Designing a minibinder for a DprA winged helix domain

The target, a DprA winged helix domain-containing protein from Burkholderiales, poses a mixed chemical problem: a binder must cover exposed tryptophans while satisfying charged side chains and the backbone groups of nearby loops. All structures and binding effects here, however believable, are computed rather than measured.

Target sequence: MDAQSPSREVAAAAEVIRQHLLQHPQASDTAEGIQRWWVLPQLGEVSLQVVEAALALLETEGVIQRLQQAWAPTAYLAARPQGEGRRPTDH

Starting design, an 85-residue minibinder: SEYYEMNFVFENAFVIFRKVDGKPETILETPNGEYPMSIDGDNLIVKADLSKLSEEDKEVVKGLQKYFKEEKDYIEKIIKKIKEA

Predicted structure:
């Protein structure tokens, strides 16, 4: 699969995750938590591989960041804002 | 058997809401340790000897208490989901 052409399932999961962060900007979880608590209520069963692909896509888009720490599972949360590029009317 | 978990990152620490064999637990996990927590009214309470927490962990606890009040409705929904899972 081309990195610029995600499956419909991956795109749907990414959209669910994006919308969850818009409603709860401080939310975070592991990929398994996101699968169970964010994605499952909206889309039903979606594999962990699909969720991880959706998270990777959102990370490349600057929507989400990955927190990796040796003492804890990998978690995902909203990307920290940078100084510009957050204005809704300016691309 | 029965295990449910939600994780929340706060200032590089984890707040873990889980249910193990029907028993809900809330835990603060930092690089320095794991500290059980409870809810008392509007407050998250750390069940540990607070005098033994590092200054960094004390600041995490203080900030988390403030955050809990600001996002209480969301956090209570998480806790309810875990209890009812």
């Amino acid at each position: 699969m081309d990195a610029q052409s995600p499956s419909r399932e991956v795109a749907a999961a990414a959209e669910v995750i994006r919308q969850h962060l818009l409603q709860h900007p401080q939310a975070s979880d592991t990929a398994e938590g996101i699968q169970r608590w964010w994605v499952l209520p909206q889309l039903g069963e979606v594999s962990l591989q699909v969720v991880e692909a959706a998270l990777a896509l959102l990370e490349t888009e600057g929507v989400i960041q990955r927190l990796q720490q040796a003492w804890a599972p990998t978690a995902y949360l909203a990307a920290r804002p940078q100084g510009e590029g957050r204005r809704p009317t300016d691309h | 058997s029965e295990y449910y978990e939600m994780n929340f990152v706060f200032e590089n620490a984890f707040v873990i809401f889980r249910k193990v064999d029907g028993k809900p637990e809330t835990i603060l996990e930092t690089p320095n340790g794991e500290y059980p927590m409870s809810i008392d009214g509007d407050n998250l309470i750390v069940k540990a000897d607070l005098s033994k927490l590092s200054e960094e962990d004390k600041e995490v606890v203080k900030g988390l208490q403030k955050y809990f009040k600001e996002e209480k409705d969301y956090i209570e929904k998480i806790i309810k989901k875990i209890k009812e899972a």

Each candidate edits the incumbent, the best binder so far, and is compared with it.

1. Binder E5 hydrogen-bonds through its backbone to target W37, and binder E29 rests against target W71. Does E5Q/E29A make the binder stickier? Result: Yes, predicted to be stickier, and this becomes the incumbent. Q5 keeps the bond, while A29 only grazes W71. Shedding negative charge may help, but neither edit is tested alone.

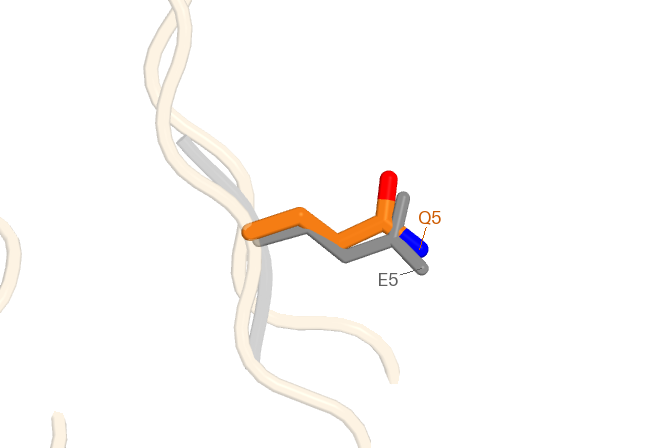
E5Q, with no target residue near enough to draw; close-ups show old side chains in gray, new ones in orange and target residues in blue. Each close-up shows one of several predicted models, with close polar atoms joined by dashes; the discussion ignores those that don't recur across predictions.

2. Binder F8, on the first strand, brushes target Q26 and S28. What does F8L mean for binding? Result: Decline, as predicted. L8 brushes the same pair, and binder F14 trades target P73 for W71. The aromatic ring may support the strand better than leucine.

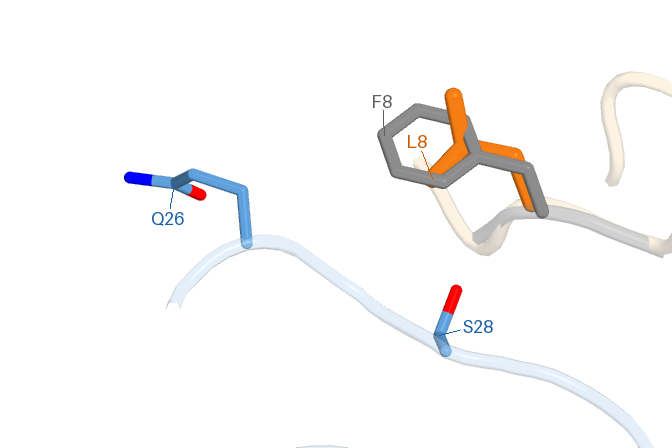
F8L beside target Q26 and S28.

3. Binder N7 hydrogen-bonds to target D29 and T30, while binder F14 covers target A72, P73 and A75. How would binding shift with N7T/F14L? Result: It is predicted to weaken. T7 keeps the backbone bond to D29 but no side-chain bonds, and L14 reaches only A72. Both replacements may be too small.

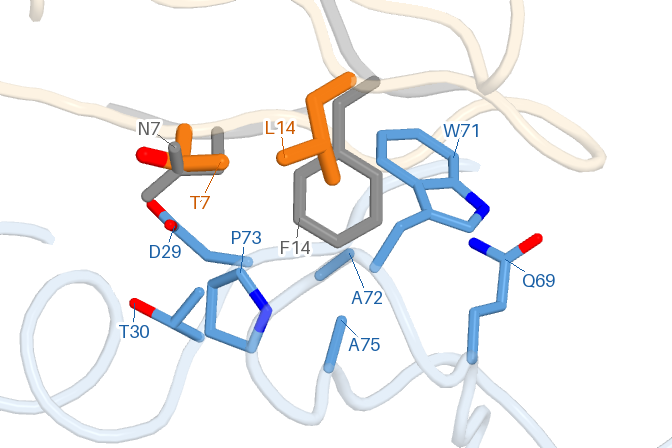
N7T/F14L with target D29, T30, A72, P73 and A75.

4. Binder Y4, in a loop, leans on target R36 and W37; binder K23 has no lasting target contact. How does Y4E/K23I change binding? Result: It boosts predicted binding, and both edits are kept. E4 forms a salt bridge with R36, and binder V9 gains a backbone bond to target R86. Charge pairing is a plausible cause, though I23, still off the interface, may contribute.

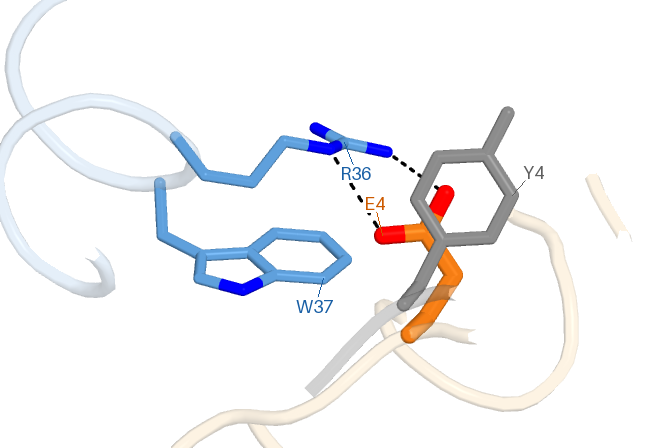
Y4E beside target R36 and W37.

5. Binder E11, in a loop, lies against target G85 and R87 and pairs backbones with R86. Is E11G an improvement over the incumbent? Result: No, a predicted step backward. G11 merely skims target L67, and the binder repositions. Flexible glycine probably loosens the hold on the target's tail.

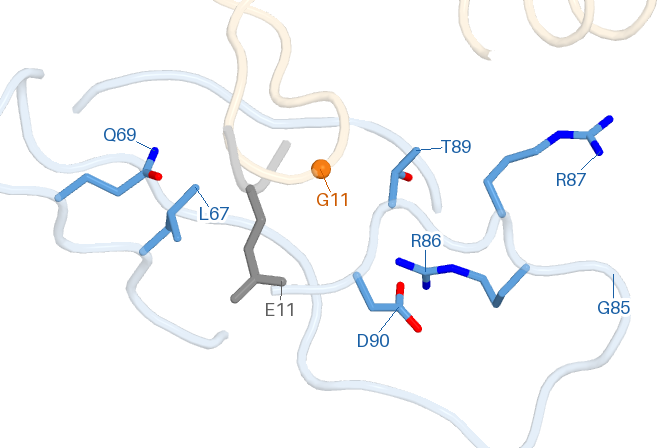
E11G with target L67, G85, R86 and R87.

6. On the binder's helix, K66 touches target H91 and E71 touches target Q26. What would you expect K66F/E71S to do to binding? Result: Weaken it, the prediction says. F66 finds no stable partner, S71 hardly reaches Q26, and binder E4 loses its salt bridge. Long polar side chains may suit these polar partners better.

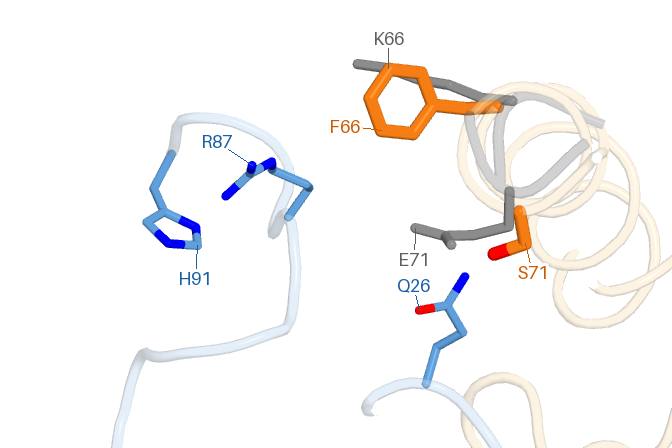
K66F/E71S with target Q26, R87 and H91.

7. Binder E11 holds the target's tail at G85 to R87, and binder A13, on the second strand, meets target P88. Does E11V/A13L make the binder stickier? Result: No, far less sticky in the model. The binder shifts, V11 disengages and L13 just grazes target W71. The branched replacements may fit poorly against the tail.

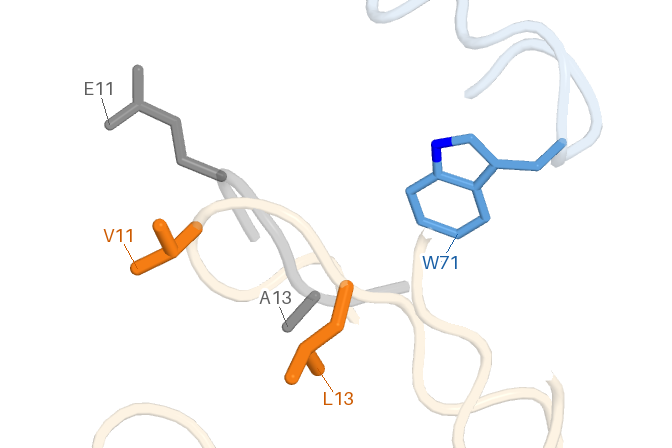
E11V/A13L near target W71, with the old binder overlaid on the new pose.

8. On the helix, binder G63 lightly touches target P88 and H91, and binder K81 lies against target W37. Which word describes the effect of G63M/K81F? Result: Decline, predicted to be steep. F81 still meets W37, but the binder moves, M63 has no settled contact and binder F10 loses target R87 and P88. Methionine may fill space the tail needs.

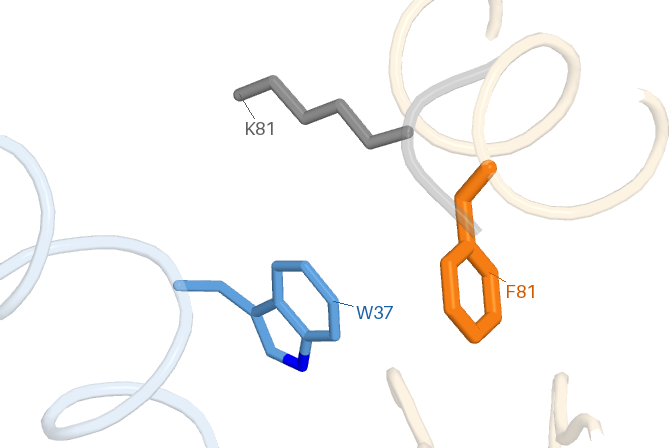
K81F beside target W37.

9. Binder N7 hydrogen-bonds to target D29; binder F10 bonds through its backbone to target Q69 and rests on R86, R87 and P88. How would binding shift with N7Q/F10I? Result: It is expected to weaken greatly. The binder shifts, Q7 touches D29 without bonding, and I10 loses its contacts. Asparagine's length and phenylalanine's broad face may both matter.

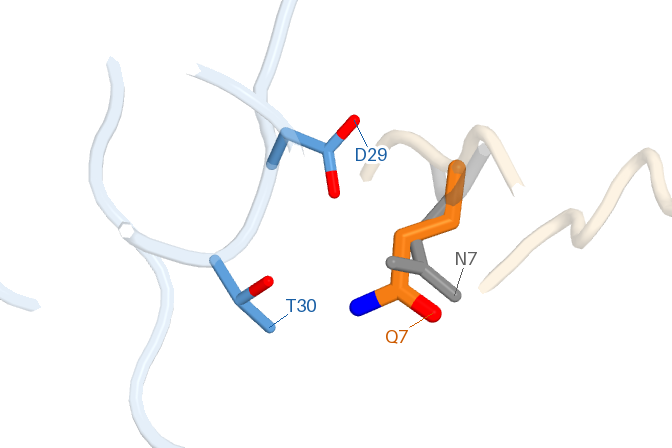
N7Q beside target D29 and T30.

10. Binder F8 now rests on target Q26, and the backbone of binder N12 bonds to target Q69. Briefly, how does F8Q/N12F change binding? Result: It severely erodes predicted binding. Q8 hydrogen-bonds to target Q26 and S28, and F12 keeps its backbone bond, but binder V9 loses its bond to target R86. The new bonds apparently cannot offset the lost ring or a strained loop.

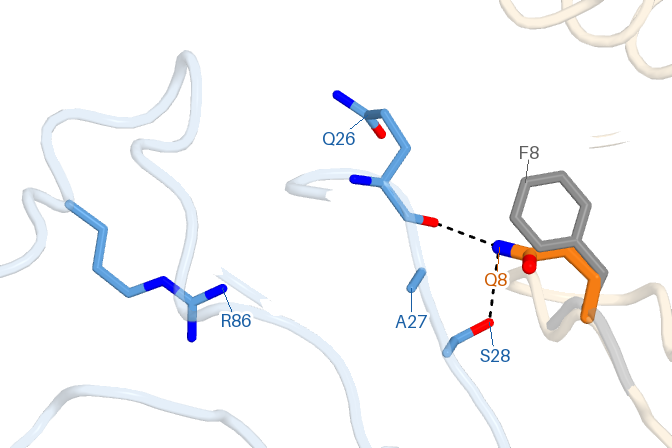
F8Q with target Q26, A27, S28 and R86.

11. Binder M6, on the first strand, contacts target W37; binder P31, in a loop, contacts target W71. Does M6Y/P31K improve on the incumbent? Result: No, it is a large predicted step backward. Both tryptophan contacts persist, but binder N7 loses its backbone bond to target D29, and binder E11 replaces N12 in bonding to target Q69. Tyrosine may crowd the strand, or losing proline may relax the loop.

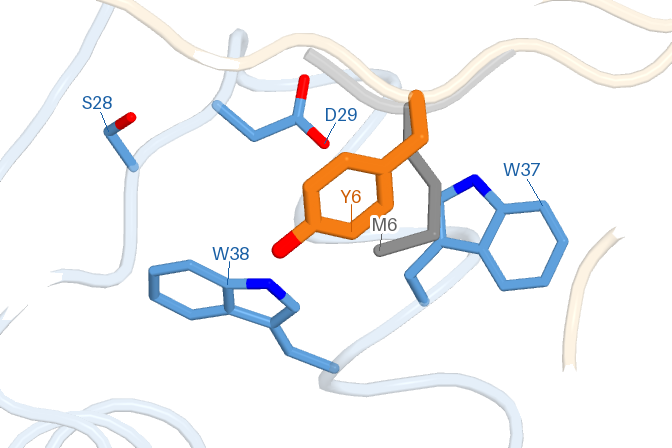
M6Y with target S28, D29, W37 and W38.

12. Binder E4 forms a salt bridge with target R36 and touches W37, while binder P31 sits on target W71. What might E4Y/P31K do to binding? Result: Greatly weaken it, by prediction. Y4 touches both partners without the bridge, and K31 stays on W71. The bond to target Q69 again passes from binder N12 to E11, which casts suspicion on the shared P31K without isolating it.

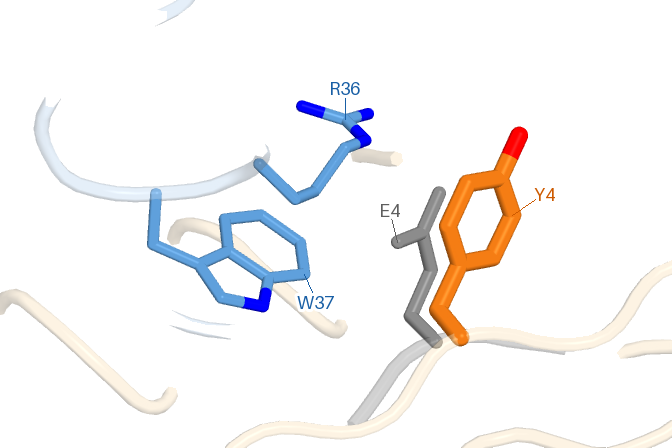
E4Y beside target R36 and W37.

13. Binder A29, on the third strand, only just reaches target W71. Does A29S make the binder stickier? Result: No, it is modelled as less sticky. The contacts stay the same and offer no explanation; a hydroxyl may be unwelcome beside the indole ring.

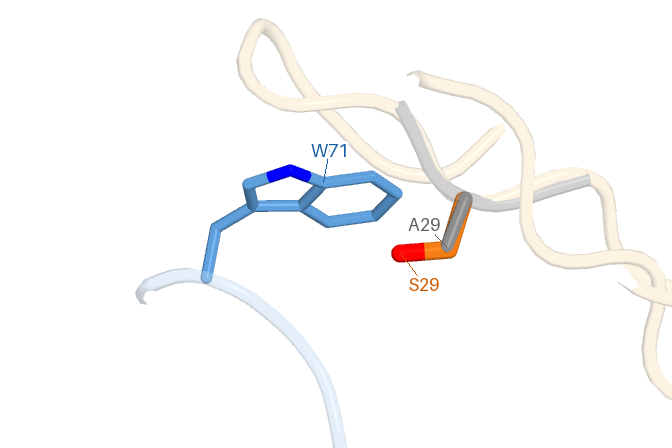
A29S beside target W71.

14. Binder F8 leans on target Q26. What follows from F8Y? Result: Decline, in the prediction. Y8 only skims target Q26 and S28, and binder V9 exchanges target A75 and R86 for closer packing on S28 and L67. Since leucine also falls short, this spot seems to prefer an unsubstituted ring.

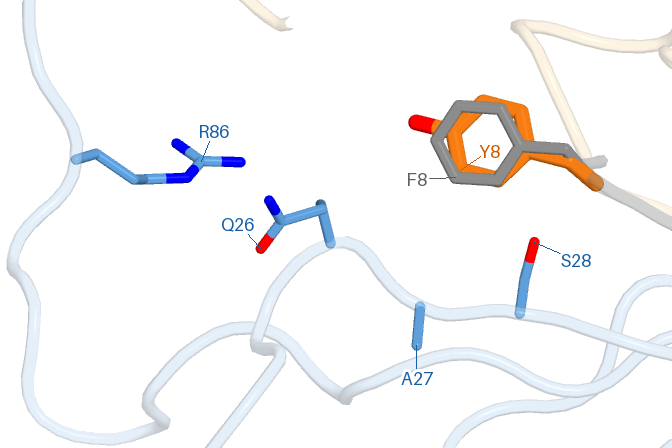
F8Y with target Q26, A27, S28 and R86.

15. Binder I82, near the helix's end, sits against target W37. How would binding shift with I82M? Result: It is predicted to strengthen, making this the incumbent. M82 still meets W37, binder E2 takes over the target R36 salt bridge from E4, and binder K66 bonds to the backbone of target H91. Flexible methionine may settle better against the ring.

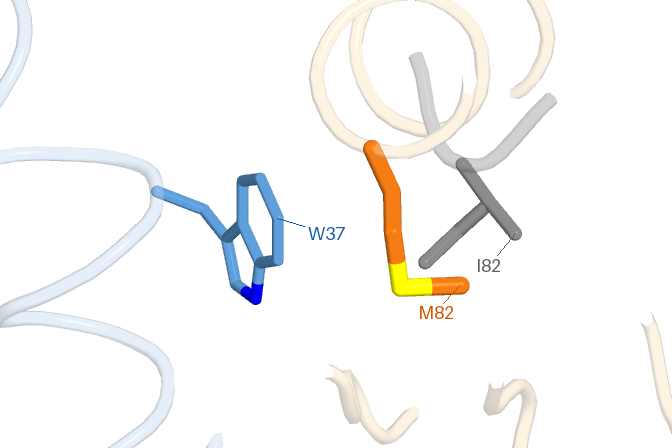
I82M beside target W37.

16. Binder A85, the last residue, also touches target W37. How does A85L change binding? Result: It erodes predicted binding. L85 keeps that contact and binder V9 adds packing on target S28, so the contacts do not explain the drop.

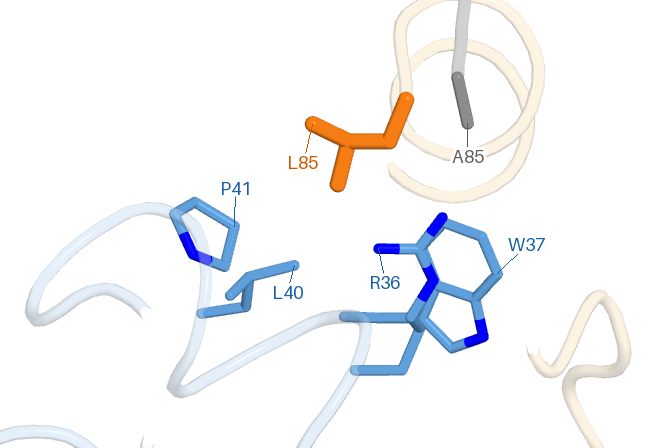
A85L with target R36, W37, L40 and P41.

17. Binder Q5 bonds to target W37 through its backbone. Is Q5E an improvement over the incumbent? Result: No, it is predicted to be on par, so Q5 stays. The bond survives, and the target R36 salt bridge returns from binder E2 to E4. This hints that E29A drove the first candidate's gain, though the background has since changed.

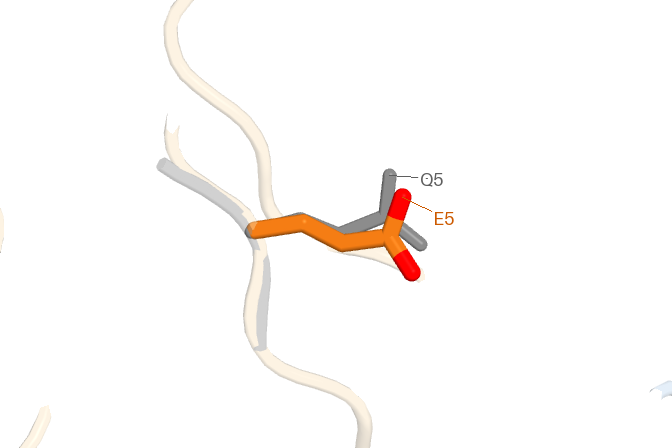
Q5E, with no target residue near enough to draw.

The best design carries Y4E/E5Q/K23I/E29A/I82M and is predicted, with a confidently modelled interface, to bind far better than the start.

Final sequence: SEYEQMNFVFENAFVIFRKVDGIPETILATPNGEYPMSIDGDNLIVKADLSKLSEEDKEVVKGLQKYFKEEKDYIEKIIKKMKEA

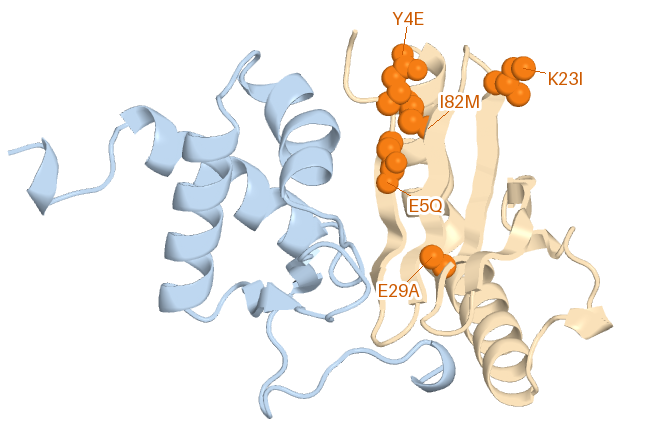
The final complex, with the target pale blue, the binder pale orange and side chains changed from the start as orange spheres.

What does this target want? The predictions favor a first strand that hydrogen-bonds along the target, with binder N7 at target D29 and binder V9, F10 and E11 holding the tail around target R86. They favor flexible side chains around target W37, notably binder M6, K81 and M82, and an acid at binder position 2 or 4 for target R36. Near target W71 and P73, the preferred binder residues are small A29, rigid P31 and aromatic F14. On the helix, binder Y74 meets target H20, while long polar K66 and E71 reach target H91 and Q26.

The predictions disfavor replacing binder F8, or putting glycine at 11, serine at 29 or leucine at 85. Less certainly, since those edits came in pairs, they argue against added bulk at binder positions 13 and 63 and against giving up P31.